The target is a HAD family hydrolase from Cyanophyceae.

Target sequence: MKINSQTFTDVRLIATDVDGTLTHHHKFTSSLFDALQKLANLRIHVLLVTGRSAGWVSALVNYLPVVGAIAENGGIYLTADGKTEPLVLIPDLTVHRQQLTNIFENLKQQFPNLNPSSDNRFRLTDWTFDLDGLSPQDLQAIAAFCEENGWSFTYSTIQCHIKPIGQDKAGGIIQVLEKHFPELTRSQVVTLGDSPNDESMFNPKFFPRSVGVANVLDYAPQMQYLPTHVMTQPEVEGFYEFVELVVEAI

Starting minibinder sequence: MKKLSKEEKEALIEQAKRYKGVKDPDKLFSLAKKHEEAGEDADEAAFSLAYAAYLLFKEQGDKEKAAKAKLFMIFLLLKNGVSPEEIEEFFKE

Co-folded model of the target and the binder:
């Protein structure tokens, strides 16, 4: 049982959500860049893991000191050198997008005010729509509807996602680790998040060490797994708090 | 036999307080068992979750579930080499 200053020893890779974890009120701040520079100086890898589209993350991997990013909640991996790798099998993208359109239109019969998110047209693997106006009970009903029709569902502070069964952040991270970081053990990885689309990263069967920023607990009723540690600060300040603990453990 | 320092006891209590805000002790206890099954690296989280569940079961007056959560906490402490004397001290009011 590791406690206090020994909790975050031997961290070699940090796999982290972006929105609501590395941001402050939807913006990047100097705290993020300072934290990332500290990790880079220690040669600790940072892997971004997000619900956002591949196009969105391609800018981040180009400018931030990160080894890559997983987009669309485990659908696509972008390497730091700008290459893309699919993490899910989609034999025919046109058919796939049509199936997503069909499930969304069926969902709208029960929820007529749903709107596709502005970025939905750029998505490959998932279908996105706005979170606004949806209660926790609505989100639970939407998730059940998607499951009954052979799709998985998740949401974050930003938007809702309909996606293939089995596509999640944990599965994406595991594939990336096995292919690109085979020298690392799971005990050398820490996952971070704040919302329901991060809960697979909190599964202790896959990741023995996971961290939530303080705002993660707002979603606890909706999550099957909780992180192994919760920071005192929300959002990017919680991430910074975590990085300071990693630095202190060296 | 391991003794828990004051700092270590306070760290375990602090994590339990953060999870107590979930206010669903059955869920917390179920998660505690899942973390223990995942291996020794997750035993700190298992303890903190079980402790949060224990405190909530006590507040609810559910003596049976509080006793089960307490027994699970004792099991985790013993598993990690904490002495019976230190375990008894941990549970003193």
């Amino acid at each position: 049982m590791k406690i206090n200053s020994q909790t975050f020893t031997d961290v070699r890779l940090i796999a982290t959500d972006v929105d609501g974890t590395l941001t402050h009120h939807h913006k990047f701040t100097s705290s993020l860049f300072d934290a990332l520079q500290k990790l880079a100086n220690l040669r600790i890898h940072v892997l971004l893991v997000t619900g956002r589209s591949a196009g969105w993350v391609s800018a981040l991997v180009n400018y931030l000191p990160v080894v890559g990013a997983i987009a669309e909640n485990g659908g696509i991996y972008l390497t730091a050198d700008g290459k893309t790798e699919p993490l899910v099998l989609i034999p025919d993208l046109t058919v796939h997008r049509q199936q997503l359109t069909n499930i969304f239109e069926n969902l709208k019969q029960q929820f007529p005010n749903l709107n596709p998110s502005s970025d939905n047209r750029f998505r490959l693997t998932d279908w996105t729509f706005d979170l606004d106006g949806l209660s926790p009970q609505d989100l639970q009903a939407i998730a059940a509807f998607c499951e009954e029709n052979g799709w998985s569902f998740t949401y974050s502070t930003i938007q809702c996602h309909i996606k293939p069964i089995g596509q999640d952040k944990a599965g994406g991270i595991i594939q990336v680790l096995e292919k690109h970081f085979p020298e690392l053990t799971r005990s050398q990885v820490v996952t971070l998040g704040d919302s329901p689309n991060d809960e697979s990263m909190f599964n202790p069967k896959f990741f023995p060490r996971s961290v939530g920023v303080a705002n993660v607990l707002d979603y606890a009723p909706q999550m099957q797994y909780l992180p192994t540690h919760v920071m005192t600060q929300p959002e990017v300040e919680g991430f910074y708090e975590f990085v300071e603990l990693v630095v202190e453990a060296i | 036999m391991k003794k828990l320092s004051k700092e270590e006891k306070e760290a375990l209590i602090e994590q339990a307080k953060r999870y107590k805000g979930v206010k669903d002790p059955d869920k917390l206890f179920s998660l505690a068992k899942k973390h223990e099954e995942a291996g020794e690296d997750a035993d700190e989280a298992a303890f903190s979750l079980a402790y949060a569940a224990y405190l909530l079961f006590k507040e609810q007056g559910d003596k049976e579930k509080a006793a089960k959560a307490k027994l699970f906490m004792i099991f985790l402490l013993l598993k990690n080499g904490v002495s019976p004397e230190e375990i008894e001290e941990f549970f003193k009011e």

Nothing here is measured in an assay; every structure and every effect on binding is a model's prediction.

The first round swaps the binder's glycine 21 to lysine, at a helix 1 position with no steady hold on the target. In the prediction, this seems to help binding, and it is kept. Lys21 only grazes target Leu217, while contacts elsewhere rearrange. The gain may come from lysine supporting a helix better than flexible glycine does.

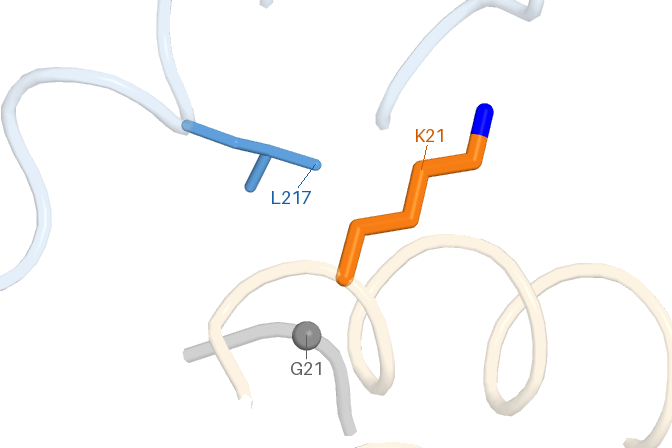
Glycine 21 to lysine near target Leu217, with the old residue gray, the new one orange and the target blue. In every panel, a dashed line is a polar contact in that particular model; the text goes by what most predictions agree on, which may be fewer bonds.

Round 2 swaps tyrosine 19 to phenylalanine in helix 1 and histidine 35 to tyrosine in helix 2. Tyr19 lies against target Leu226 and Val230 and hydrogen-bonds to the backbone of Pro227 and Thr228; His35 touches target Pro204 and bonds to the Leu226 backbone. The variant is predicted to bind tighter than the best design so far, and both swaps stay. Phe19 keeps the nonpolar contacts without the hydrogen bonds, while Tyr35 keeps histidine's contacts and adds target Tyr225. Fuller aromatic packing may explain the gain, though neither swap is isolated.

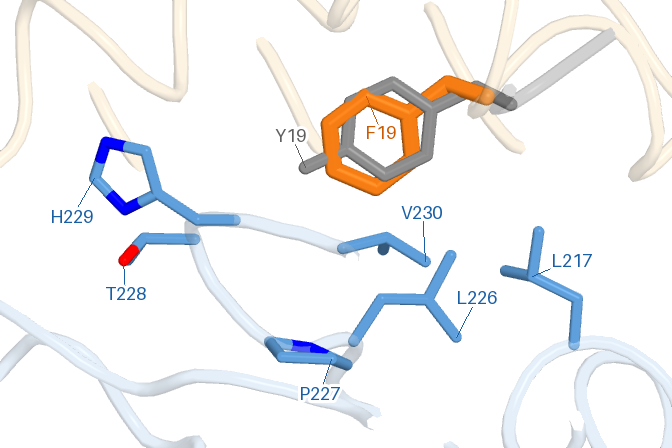
Tyrosine 19 to phenylalanine, with target Leu226, Pro227, Thr228 and Val230.

Round 3 swaps lysine 27 to leucine in helix 2, where the lysine hydrogen-bonds to the backbone of target Ala220 and Met223. This is predicted to leave a far poorer binder than the best design so far, and it is dropped. Leu27 merely brushes Ala220. Its side chain cannot donate hydrogen bonds to backbone carbonyls, which likely costs an anchor.

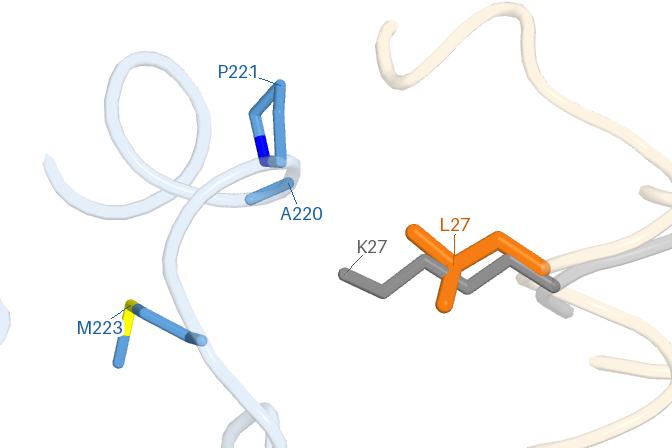
Lysine 27 to leucine, with target Ala220, Pro221 and Met223.

Round 4 swaps phenylalanine 19 to glutamine and, in helix 2, alanine 38 to serine. Phe19 covers target Leu226 and Val230, and Ala38 meets target Pro204. The pair severely compromises predicted affinity and is discarded. The variant cannot be placed reliably on the target. Making two nonpolar contacts polar is a plausible cause, but their shares are unknown.

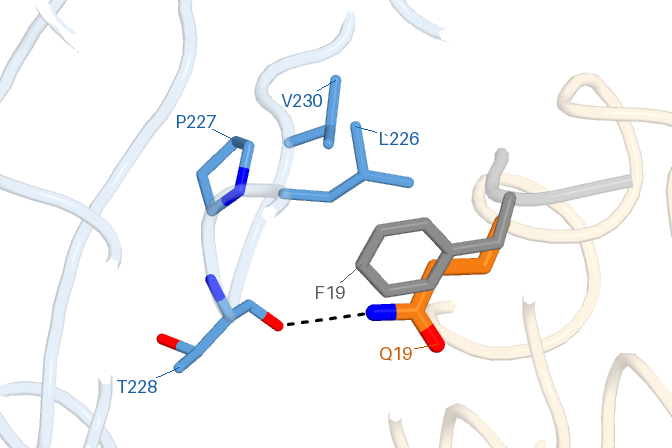
Phenylalanine 19 to glutamine, with target Leu226 and Val230.

Round 5 swaps alanine 45 to serine, where helix 3 rests on target Thr228. Modelled binding trails that of the best design so far, so alanine stays. Ser45 still touches Thr228, and the contacts do not explain the loss. Burying a hydroxyl without a good partner may be the cost.

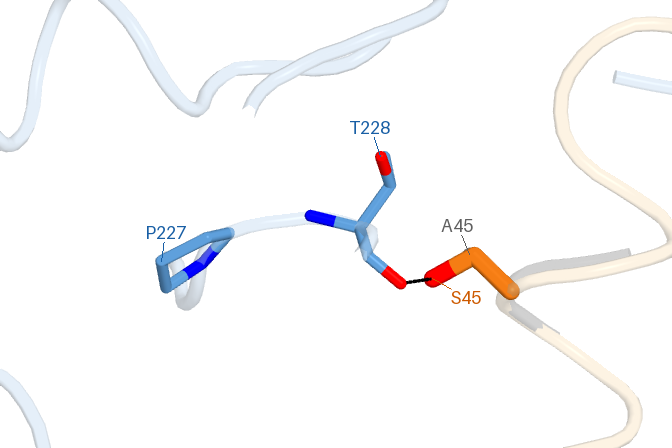
Alanine 45 to serine, with target Pro227 and Thr228.

Round 6 swaps tyrosine 35 to glutamate and phenylalanine 47 to tyrosine. Tyr35 engages target Pro204, Tyr225 and the Leu226 backbone; Phe47, in helix 3, touches target Ile3. Relative to the best design so far, the computed result is a much poorer binder, and neither swap is kept. No dependable bound arrangement emerges. A charge probably suits the proline and tyrosine rings badly, though the new hydroxyl at binder position 47 could also contribute.

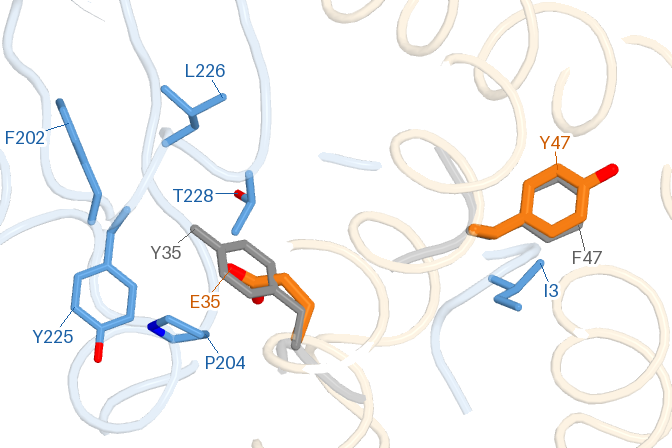
Tyrosine 35 to glutamate and phenylalanine 47 to tyrosine, laid onto the earlier design's pose, with target Ile3, Pro204 and Tyr225.

Round 7 swaps glycine 81 to isoleucine, at a loop position that skims target Met1. This seems to hurt predicted binding badly, and glycine stays. Ile81 finds no lasting contact, and neighbouring binder Asn80 loses target Ile3. The loop may need a backbone shape that a branched residue cannot easily adopt.

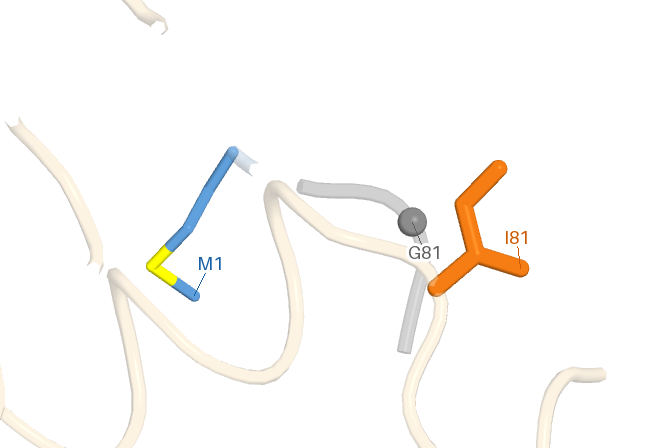
Glycine 81 to isoleucine, with target Met1.

Round 8 swaps arginine 18 to isoleucine in helix 1 and leucine 71 to glutamate in helix 4. Arg18 hydrogen-bonds to the backbone of target Val230 and touches Thr232; Leu71 has no regular target partner. The variant is expected to bind tighter than the best design so far, and both swaps carry forward. Ile18 lies against Val230, Glu71 stays off the target, and binder Ala11 picks up target Asn4. A nonpolar contact may be worth more here than arginine's hydrogen bond, but the credit cannot be divided.

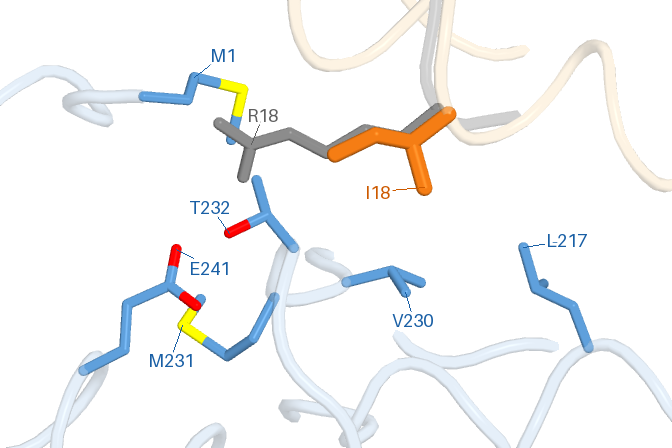
Arginine 18 to isoleucine, with target Val230, Met231 and Thr232.

Round 9 swaps glutamate 14 to aspartate and glutamine 15 to leucine, both in helix 1. Glu14 touches target Met1, and Gln15 hydrogen-bonds to the backbone of target Val230. The pair is predicted to leave a poorer binder than the best design so far and is set aside. Asp14 no longer reaches the target, Leu15 meets target His229 without the hydrogen bond, and binder Phe19 loses Val230. The looser hold on Val230 is a likely cause, although Asp14 may share the blame.

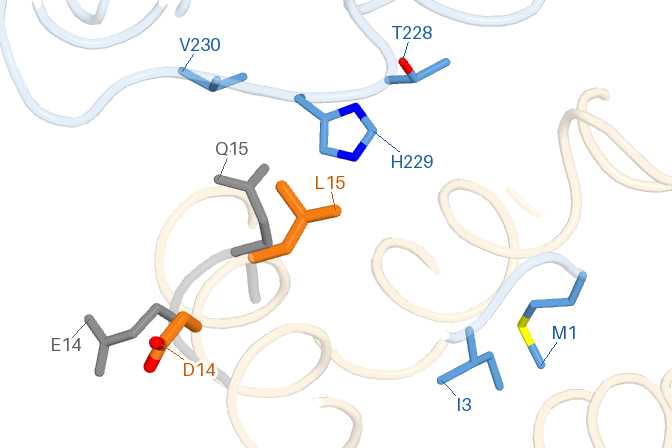
Glutamine 15 to leucine and glutamate 14 to aspartate, with target Met1, His229 and Val230.

Round 10 swaps alanine 38 to isoleucine, at the contact with target Pro204. The swap boosts predicted affinity and is kept. Ile38 holds that contact and binder Ala42 joins it. Farther away, binder Ile18 and Phe47 gain target Thr232 and Ile3 respectively, while binder Ala11 and Lys21 lose contacts. The larger hydrophobic side chain probably covers the proline ring more fully.

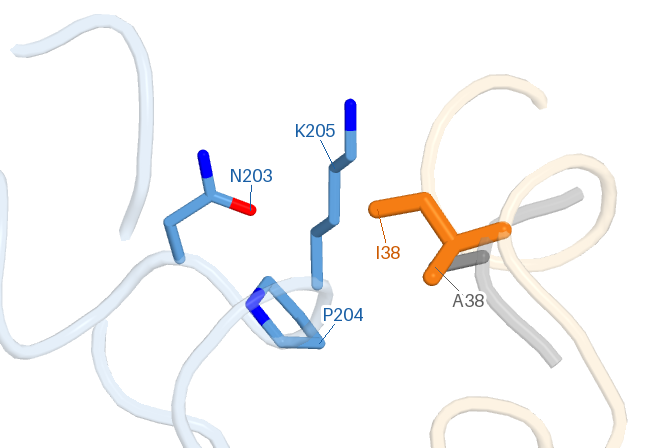
Alanine 38 to isoleucine, with target Asn203, Pro204 and Lys205.

Round 11 swaps valine 22 to arginine, where helix 1 meets target Ala220. Computed binding falls far behind that of the best design so far, so valine stays. The model finds no convincing placement for the variant. A long, charged side chain may not fit this small nonpolar contact.

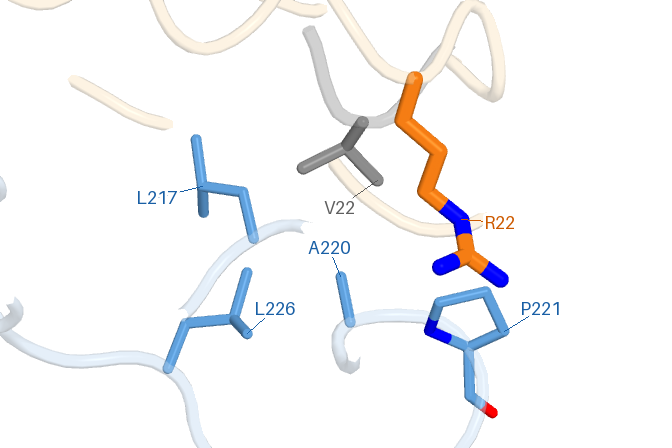
Valine 22 to arginine, laid onto the earlier design's pose, with target Leu217, Ala220 and Leu226.

Round 12 swaps tyrosine 35 to asparagine, replacing the ring that spans target Pro204 and Tyr225 and bonds to the Leu226 backbone. Relative to the best design so far, this makes a far poorer predicted binder and is dropped. Asn35 only grazes target Pro204 and Thr228, and binder Lys34 loses Tyr225. Asparagine appears too short to supply either the packing or the hydrogen bond.

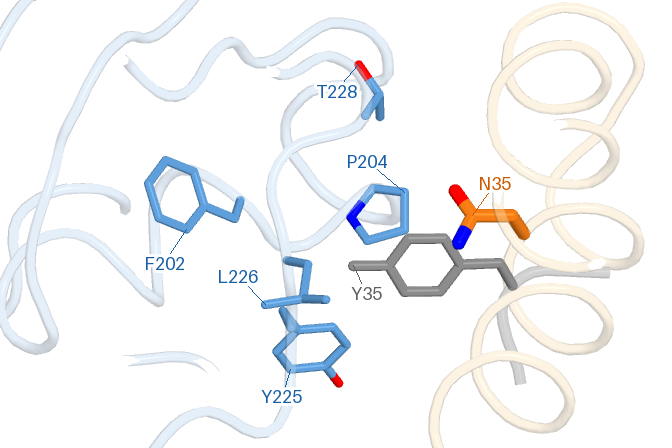
Tyrosine 35 to asparagine, with target Pro204, Tyr225, Leu226 and Thr228.

Round 13 swaps aspartate 41 to phenylalanine in helix 3. Asp41 touches target Pro208 and shares a backbone-to-backbone hydrogen bond with target Met1. The swap seems to hurt modelled binding and is not kept. Phe41 retains Pro208 but loses the Met1 bond, and binder Ile18 and Phe47 lose target Thr232 and Ile3. The bulky ring may displace the target's N-terminus.

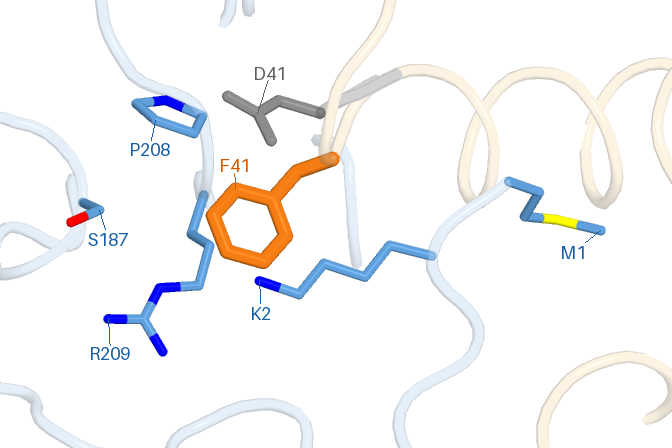
Aspartate 41 to phenylalanine, with target Met1, Lys2, Pro208 and Arg209.

Round 14 swaps lysine 21 to tryptophan and tyrosine 35 to tryptophan. Lys21 skims target Leu217, while Tyr35 holds target Pro204, Tyr225 and the Leu226 backbone. The variant is predicted to bind far more weakly than the best design so far and is discarded. Trp21 still only skims Leu217. Trp35 meets target Pro204 and Thr228 but gives up Tyr225 and the hydrogen bond, making it the likelier cause, though it is not tested alone.

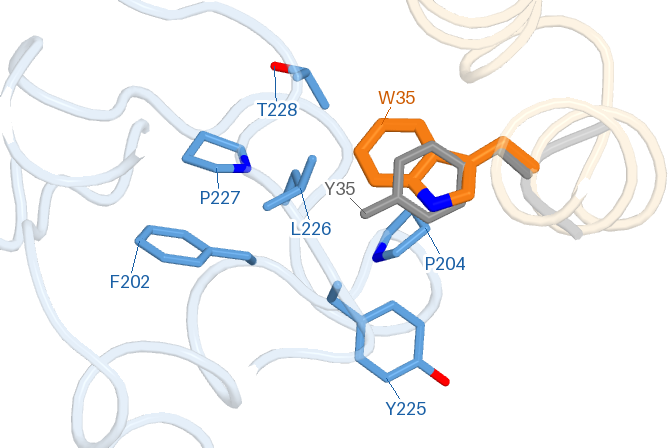
Tyrosine 35 to tryptophan, with target Pro204, Tyr225, Leu226 and Thr228.

Round 15 swaps alanine 45 to glutamine, opposite target Thr228. Against the best design so far, this is expected to leave a much poorer binder, and alanine stays. Gln45 still meets Thr228, while binder Phe47 loses target Ile3. Together with the milder loss from serine, this suggests a tight space that disfavors both polarity and bulk.

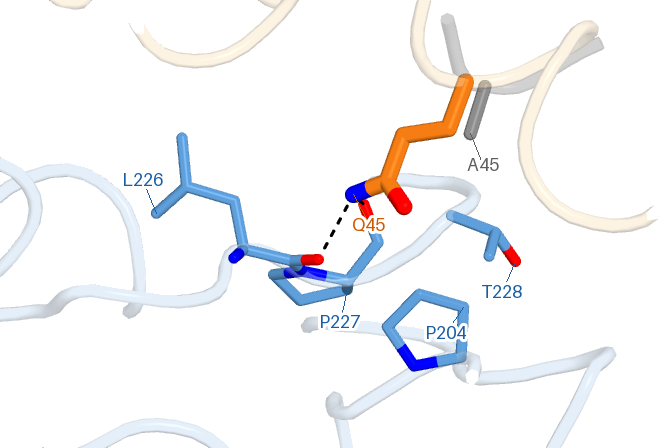
Alanine 45 to glutamine, with target Pro204, Pro227 and Thr228.

Round 16 swaps glutamate 14 to arginine, at a position now in light contact with target Thr232. The swap leaves predicted affinity about the same and is not adopted. Arg14 has no persistent target partner. Tolerance of a charge reversal suggests that this position is peripheral.

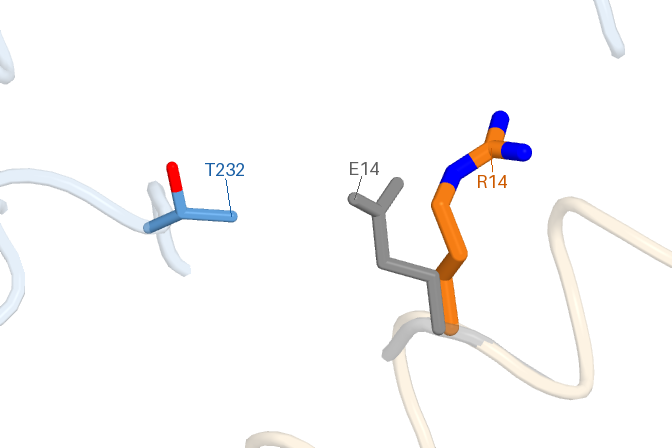
Glutamate 14 to arginine, with target Thr232.

Round 17 swaps lysine 34 to glutamate in helix 2, along with aspartate 41 to phenylalanine. Lys34 lies against target Tyr225; Asp41 contacts target Pro208 and the Met1 backbone. Predicted binding trails that of the best design so far, and neither swap is kept. Glu34 hydrogen-bonds to Tyr225, but Phe41 again lacks the Met1 bond, and binder Ala42 loses target Pro204. Phe41 is unfavorable alone and may account for the loss, which Glu34 does not make up.

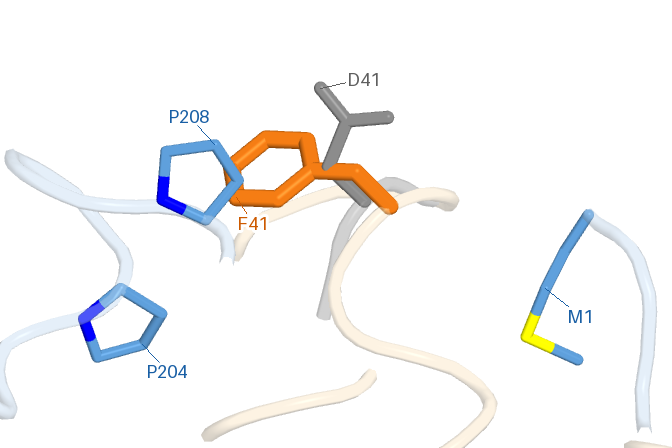
Aspartate 41 to phenylalanine, with target Met1, Pro204 and Pro208.

The best design overall comes from round 10 and is predicted to bind far better than the start, with a confidently modelled interface. It carries arginine 18 to isoleucine, tyrosine 19 to phenylalanine, glycine 21 to lysine, histidine 35 to tyrosine, alanine 38 to isoleucine and leucine 71 to glutamate.

Final sequence: MKKLSKEEKEALIEQAKIFKKVKDPDKLFSLAKKYEEIGEDADEAAFSLAYAAYLLFKEQGDKEKAAKAKEFMIFLLLKNGVSPEEIEEFFKE

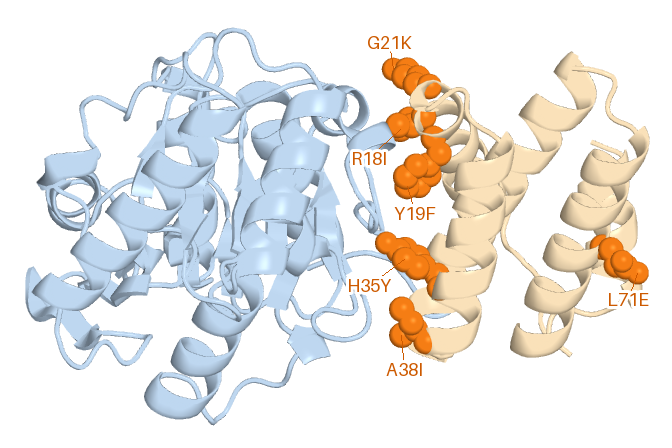
The whole final complex, with the target pale blue, the binder pale orange and the side chains that differ from the start as orange spheres.

The predictions favor a binder that covers the target's nonpolar patches and hydrogen-bonds to its exposed backbone. On helix 1, that means hydrophobic Ile18, Phe19 and Val22 over target Val230, Leu226 and Ala220. On helix 2, it means Tyr35 and Ile38 around target Pro204, with tyrosine also reaching target Tyr225 and the Leu226 backbone. The other polar anchors to preserve are binder Lys27, bonded to the backbone of target Ala220 and Met223, and probably binder Gln15, bonded to that of target Val230. Helix 3 does best with a small, nonpolar Ala45 against target Thr228, and with binder Asp41 and Glu44 pairing backbone to backbone with target Met1.

The predictions argue against a long, charged residue at binder position 22, leucine at 27, a short polar residue at 35, a bulky ring at 41, polar residues at 45 and a branched replacement for Gly81. Polar residues at 19 and 38, and glutamate or tryptophan at 35, also look unfavorable, though that evidence comes only from paired swaps.